# Substitutions in an antibody against a MobA-like NTP transferase domain

The target is a bacterial MobA-like NTP transferase domain-containing protein: MTNIPHVLLAAGNSTRMGQPKQLLRWSNKSLIQFQVETILPTTEKLYVILGAYAELIQPLLKNYEVELIQFDEWEKGMGNSLAYGIQQILYSNPTIEGILISLIDQPLVATSHYLNMRATFKKGNNQIIASESGFGWSGVPALFDSYYFDELQKLSGEGGAKLILKKNEADSILINAGNTLIDMDTPEVYRKLLKKFSPQS

The starting binder is an antibody Fv: VH: QLQLQESGPGLVKPSETLTLTCTVSGGLSDNDPYLDVWIRQPPGKGLEWIGHIQLSGKKYYNPSLKSRVTVSVDTSKNQFSLKLNSVAATDTALYYCARLISDENSKQTTIWGQGTLVTVSS VL: QSALTQPASVSGSPGQSITISCTGTSSDVGSGVSVSWYQQHPGKAPELMIYKVSNRPSGVSDRFSGSKSGNTASLTISGLQAEDEADYYCSSISSDIILVFGGGTKLTVL

The two are predicted to dock like this:
Amino acid sequence: MTNIPHVLLAAGNSTRMGQPKQLLRWSNKSLIQFQVETILPTTEKLYVILGAYAELIQPLLKNYEVELIQFDEWEKGMGNSLAYGIQQILYSNPTIEGILISLIDQPLVATSHYLNMRATFKKGNNQIIASESGFGWSGVPALFDSYYFDELQKLSGEGGAKLILKKNEADSILINAGNTLIDMDTPEVYRKLLKKFSPQS
Amino acid sequence: QLQLQESGPGLVKPSETLTLTCTVSGGLSDNDPYLDVWIRQPPGKGLEWIGHIQLSGKKYYNPSLKSRVTVSVDTSKNQFSLKLNSVAATDTALYYCARLISDENSKQTTIWGQGTLVTVSS
Amino acid sequence: QSALTQPASVSGSPGQSITISCTGTSSDVGSGVSVSWYQQHPGKAPELMIYKVSNRPSGVSDRFSGSKSGNTASLTISGLQAEDEADYYCSSISSDIILVFGGGTKLTVL
């Protein structure tokens, strides 16, 4: 049994979207339900970090086999929310060998991409498995070996895991994600992507 | 065909703000992700990246210019813009806008404007 | 800007192969960093020749190839032709999504 939980970060208030992106209609469900359904087949354990809209989101997830972590200080930034979630997870599960981290902001990342990342990971080798964009930079979703857990627990500010990824970029293993890493942060991008998911027609 | 055209003043006084606009035409139904980029080239010198904006709205800047630069987008007009504050003679350059596109197979295409010369002089 | 080092000039005769180097730190050129090469003829905008170290855009001759070893990326032009005479710039982009250009290399075809 590989002990590598998936952590979905969904704590922010969606300032540029103008409404809670976690609750946006996506196909016939909310965005967060769609993402949970995409991730669940890839992992034995899924944690969802909630913040700004925790009370609105929790009812939507009650019928899924997910663990919810609420962080009330989400305004401090993505780094703080992620650090808090990882601290809670590690306190309860000291034998975790790695953590796969993804964002609500990236709705197009497929089940197969997460499976490819997991298939590439070799525990105990200080690996970072990162996603490569169609433009050639790397980032999240990313799978971190337990070697990085101390740094992950100390994250703060707005940048999330960026510093850890940049610092270890030469030793990271890249899995091509192509155009699936599009961030959905504005209503314009949401409407564009929704047309692709709207088979009405 | 996708085309980019820079517009703005050719002459700006020291300490003032330079504003340039790039108008994008001819490829508006394309759904591929892209970066909208500002690059400059001082006379007789090399290329310098100023900043860019992703389709998502995220913005990135050259650290040496970050305190003076803002990029923005107006999707209703298919335009993106550069604002450079407190210009000096060293900001005299040929300014390019460009769009970098990644298609569904992760193949890249780059489309450049023709460039616009901006001179900073009293 | 000076983070990526290129030779100021290189030259070759028609039919030869030449290589232009681009050296930086591991964060600028190392493993996992995307490197691109641009060609610029006098009075013209730059044109993308190589992206992601070794890929050619559509329409770019297979005489142009890219590679990377350690902290050095290389552009190789085989079968040198007069029209290859231009300035060549490397650029890099990494996980911090900061784009950096090299200083440029003037290629002269003798």

Heavy- and light-chain residues carry the prefixes H: and L:, target residues have no prefix, and numbering is sequential along each chain. All structures and outcomes here are computed, not measured, and real binding may differ.

The site includes a target loop carrying Gly134 and Phe135, followed by Gly136 and Trp137 in a strand. The heavy chain also reaches the loop residues Asn179, Ile182 and Asp183, while the light chain meets the helical residues Lys166 and Glu169. Each step is compared with the reference, meaning the best design so far.

## 1. H:G57Y

With H:G57Y in place, predicted binding is weaker than for the starting design, which remains the reference. H:Gly57, in CDR-H2, only grazes Arg16. The variant cannot be placed reliably on the target, so a poor fit for the bulky ring is just one possibility.

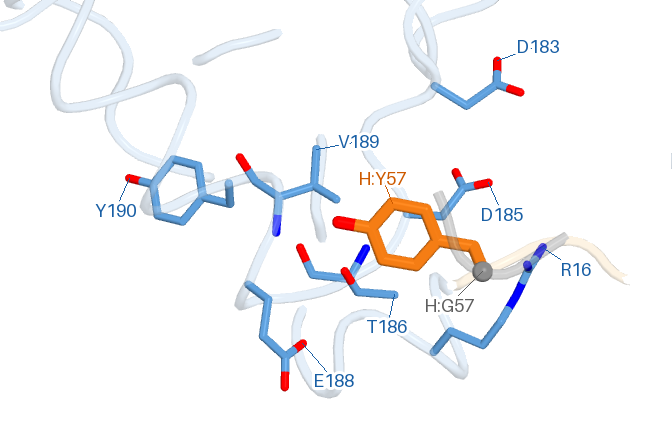
H:G57Y laid onto the reference pose near Arg16, Asp185 and Thr186, with the old side chain gray, the new one orange and target residues blue. In every panel, a dashed line is a polar contact in that particular model; the text counts only contacts that most of the models share.

## 2. L:S95D + L:D96Y

The L:S95D + L:D96Y variant, modelled with the target, is seemingly a weaker binder and is dropped. In CDR-L3, L:Ser95 hydrogen-bonds to Glu169 and the Lys166 backbone, while L:Asp96 forms a salt bridge with Lys166. The new pose is uncertain. Tyrosine cannot keep that bridge, and the new aspartate may repel Glu169, but the two effects cannot be separated.

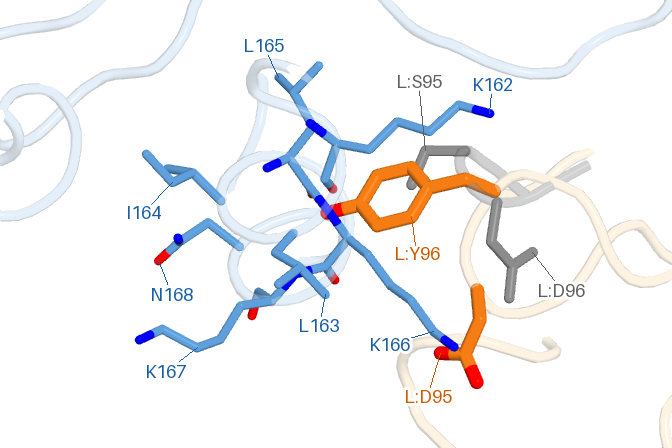
L:S95D + L:D96Y laid onto the reference pose beside target residues Lys162 to Asn168.

## 3. L:V33N

With L:V33N, the modelled complex seems far more tightly bound. L:Val33, in CDR-L1, rests against Glu169. Asparagine instead hydrogen-bonds to Glu132, and its backbone pairs with that of Gly136. An amide plausibly suits this acidic neighbourhood better than a nonpolar side chain does.

Other contacts shift too: L:Ser31 gains a hydrogen bond to Glu169 and H:Leu55 meets Ile182, while H:Pro33 leaves Phe135. This variant becomes the reference.

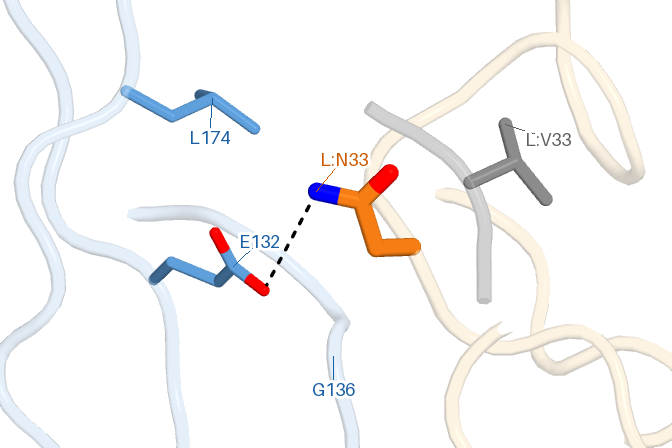
L:V33N with Glu132, Gly136 and Leu174, the old binder laid onto the new pose.

## 4. H:G57D

Set against the reference, H:G57D is predicted to bind more weakly. Glycine's marginal contact with Arg16 becomes an equally marginal one between aspartate and Val189. Although the heavy chain gains contacts elsewhere, L:Asn33 loses its hold on Glu132, which may outweigh them. Glycine stays.

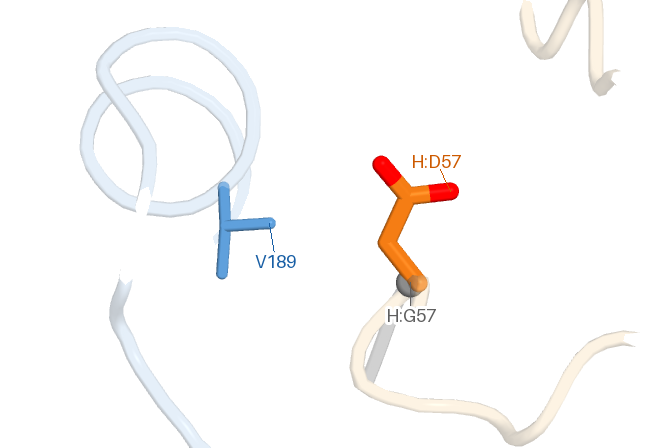
H:G57D beside Val189, the old binder laid onto the new pose.

## 5. L:G32S + L:S34L

With L:G32S + L:S34L installed, the antibody is expected to be a far inferior binder. In CDR-L1, L:Gly32 brushes Gly136, Glu169 and Leu174, and L:Ser34 sits against Gly136. No dependable pose emerges for the variant. Either larger side chain might crowd the backbone pairing made by L:Asn33 between them, and neither is kept.

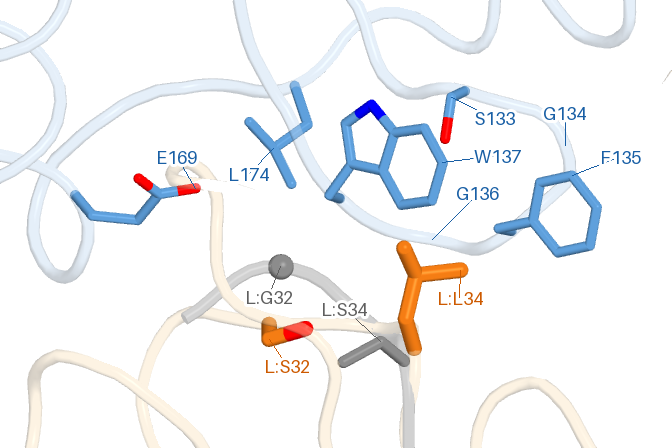
L:G32S + L:S34L laid onto the reference pose near Gly136, Trp137 and Glu169.

## 6. H:D103Y

With H:D103Y in place, computed binding is much weaker than for the reference. H:Asp103, in CDR-H3, hydrogen-bonds to Asn179 through its backbone. Tyrosine could in principle do the same, and the variant has no trustworthy pose, so the contacts do not explain the loss. Aspartate is retained.

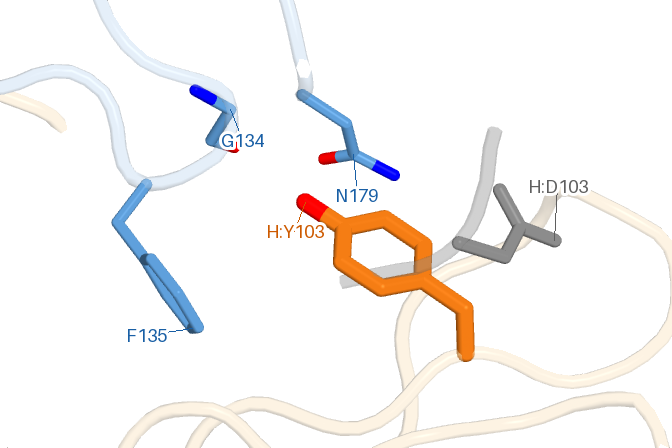
H:D103Y laid onto the reference pose near Gly134, Phe135 and Asn179.

## 7. H:L100M

Modelled in the complex, H:L100M is seemingly no different as a binder. Leucine and methionine at this CDR-H3 position both lie at the edge of contact with Phe135. Exchanging similar hydrophobic groups there probably changes little, and the reference stands.

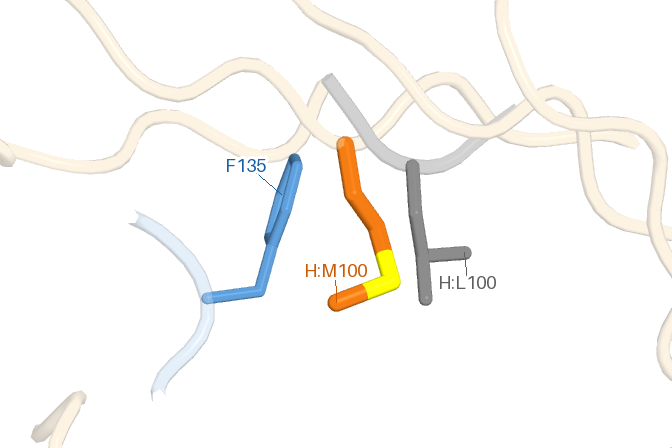
H:L100M beside Phe135.

## 8. H:L55N

With H:L55N, the predicted complex seems more loosely bound. H:Leu55, in CDR-H2, lies against Ile182, whereas asparagine hydrogen-bonds to Asn179. Among other shifts, H:Gln108 loses its bond to the Gly134 backbone. A new hydrogen bond need not repay lost hydrophobic packing, since polar groups must shed water to pair, and that may apply here. Leucine stays.

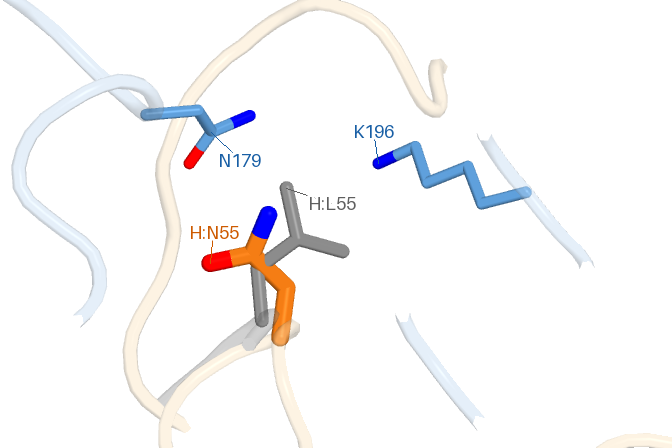
H:L55N with Asn179 and Lys196, the old binder laid onto the new pose.

## 9. H:K58Y + L:S34M

Compared with the reference, H:K58Y + L:S34M is predicted to bind far more weakly. H:Lys58, in CDR-H2, forms a salt bridge with Asp183, and L:Ser34 touches Gly136. The variant's placement is unreliable. Lost charge pairing, crowding at Gly136 or both could be responsible, and the pair is discarded.

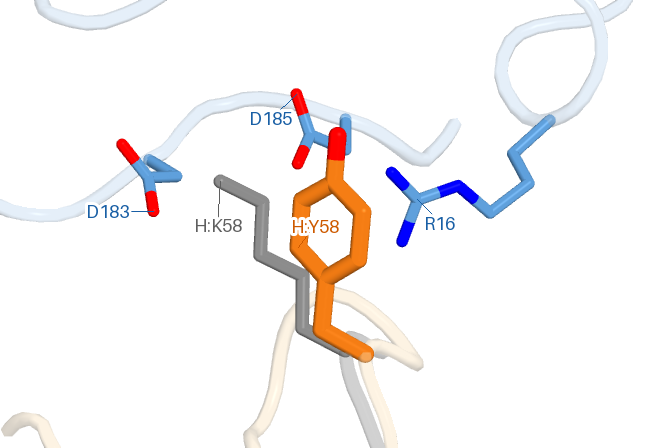
H:K58Y laid onto the reference pose near Arg16, Asp183 and Asp185.

## 10. H:P33E

With H:P33E installed, the antibody is expected to be a superior binder. H:Pro33, in CDR-H1, contacts Asn179, while glutamate reaches Phe135 as well. The H:Asn31 backbone gains a bond to Asn179 and H:Leu100 settles against Phe135, although H:Ser102 and L:Lys52 give up some contacts with that loop.

No salt bridge appears, so longer reach or release from proline's rigid backbone is a likelier cause than charge. The variant becomes the reference.

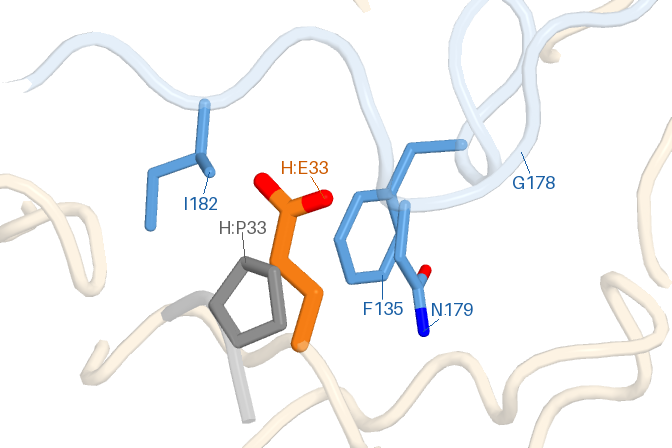
H:P33E among Phe135, Gly178, Asn179 and Ile182.

## 11. H:N31D + H:S56V

With H:N31D + H:S56V in place, predicted binding is stronger than for the reference. In CDR-H1, H:Asp31 keeps asparagine's backbone bond to Asn179. In CDR-H2, H:Ser56 touches Asp183, whereas valine leans on Glu188. Elsewhere, L:Lys52 and L:Ile93 close onto Phe135, and the L:Ser95 backbone bonds to Lys162.

The gain may reflect better seating of the whole Fv, but neither substitution can be credited alone. Both enter the reference.

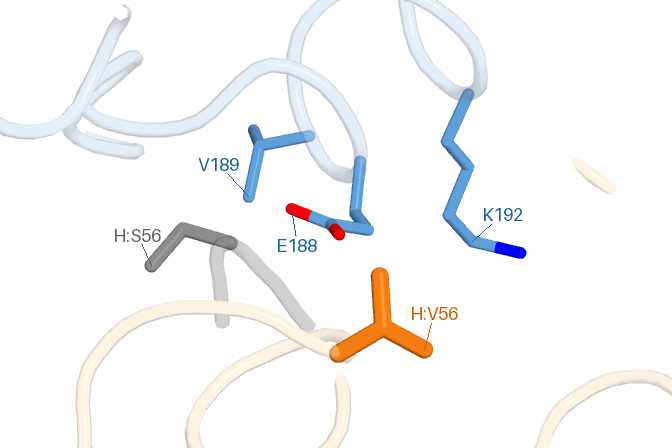
H:S56V with Glu188, Val189 and Lys192, the old binder laid onto the new pose.

## 12. H:E33D

The modelled H:E33D variant seems to bind about as well as the reference. Aspartate is one methylene shorter, yet touches Phe135, Asn179 and Ile182, just as glutamate now does. The full length of glutamate thus appears unnecessary, though the reference keeps it.

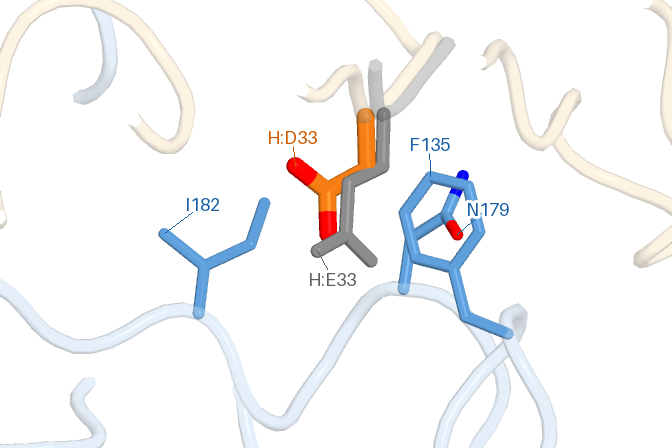
H:E33D with Phe135, Asn179 and Ile182.

## 13. H:D31N + L:S95P

With H:D31N + L:S95P, the computed complex seems less tightly bound. The restored H:Asn31 keeps the backbone bond to Asn179. L:Pro95 rests on Lys166 but lacks serine's hydrogen bonds to Lys162 and Glu169. Proline has no hydroxyl and restricts the backbone, making it a plausible cause, although the heavy-chain reversal may also contribute. Neither is kept.

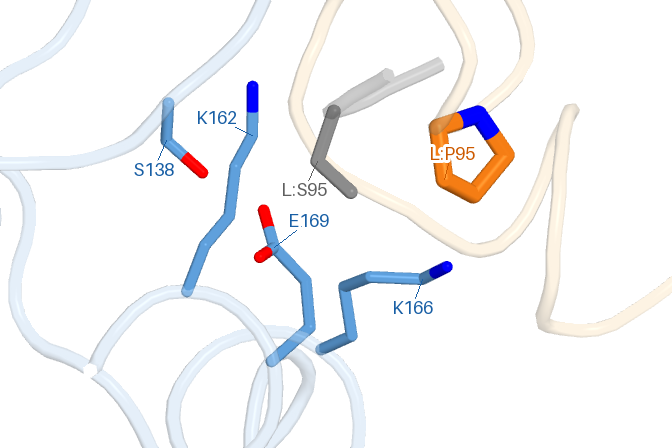
L:S95P with Ser138, Lys162, Lys166 and Glu169.

## 14. H:E33D + H:G57D

The H:E33D + H:G57D variant and the reference are predicted to bind about equally. H:Asp33 again preserves glutamate's contacts. Where H:Gly57 only skims Thr186 and Val189, aspartate packs against both and hydrogen-bonds to Thr186, but lies near the like-charged Asp185.

Attraction and repulsion may cancel. The contrast with step 4 suggests that the effect of H:G57D depends on the surrounding sequence. The reference is unchanged.

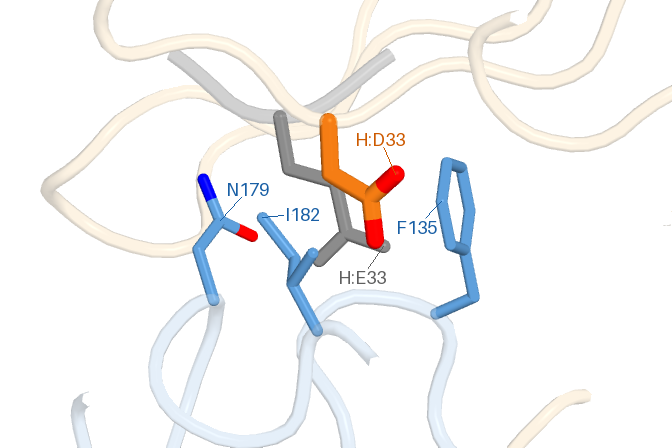
H:E33D in the double variant, with Phe135, Asn179 and Ile182.

## What the target wants from a binder

The best design carries L:V33N + H:P33E + H:N31D + H:S56V. Its interface is modelled with confidence, and it is predicted to bind far better than the start.

Its sequence is: VH: QLQLQESGPGLVKPSETLTLTCTVSGGLSDDDEYLDVWIRQPPGKGLEWIGHIQLVGKKYYNPSLKSRVTVSVDTSKNQFSLKLNSVAATDTALYYCARLISDENSKQTTIWGQGTLVTVSS VL: QSALTQPASVSGSPGQSITISCTGTSSDVGSGNSVSWYQQHPGKAPELMIYKVSNRPSGVSDRFSGSKSGNTASLTISGLQAEDEADYYCSSISSDIILVFGGGTKLTVL

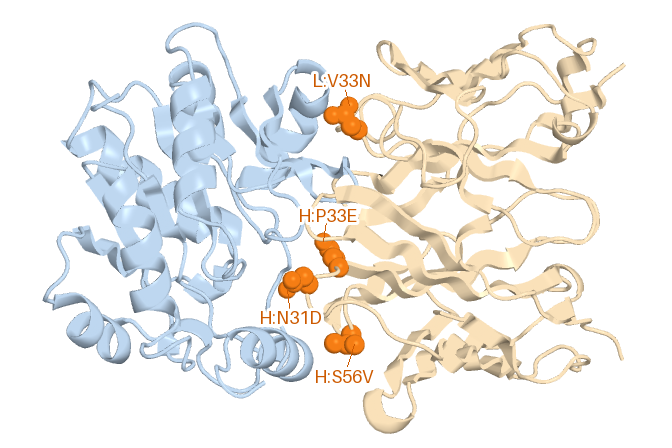
The whole final complex, with the target pale blue, the binder pale orange and side chains that differ from the start as orange spheres.

The predictions favor a hydrophobic centre: H:Leu35, H:Leu100 and L:Ile93 around Phe135, L:Ile93 and L:Ile97 on Trp137, and H:Leu55 on Ile182. Beside it, glutamate is preferred to proline at H:33, and aspartate serves about as well. Asn179 anchors backbone hydrogen bonds from H:Asp31, H:Ser102 and H:Asp103.

Around this centre they favor matched polar partners: an amide at L:33 for Glu132, serine at L:95 for Glu169, an acid at L:96 for Lys166, and lysine at H:58 for Asp183 and Asp185. Support for the last three comes from contacts and paired substitutions, and H:Asp31 and H:Val56 are likewise favored only as a pair.

The predictions argue against tyrosine at H:57 or H:103, asparagine at H:55, and enlarging both small residues flanking L:Asn33, where the antibody's backbone meets that of Gly136.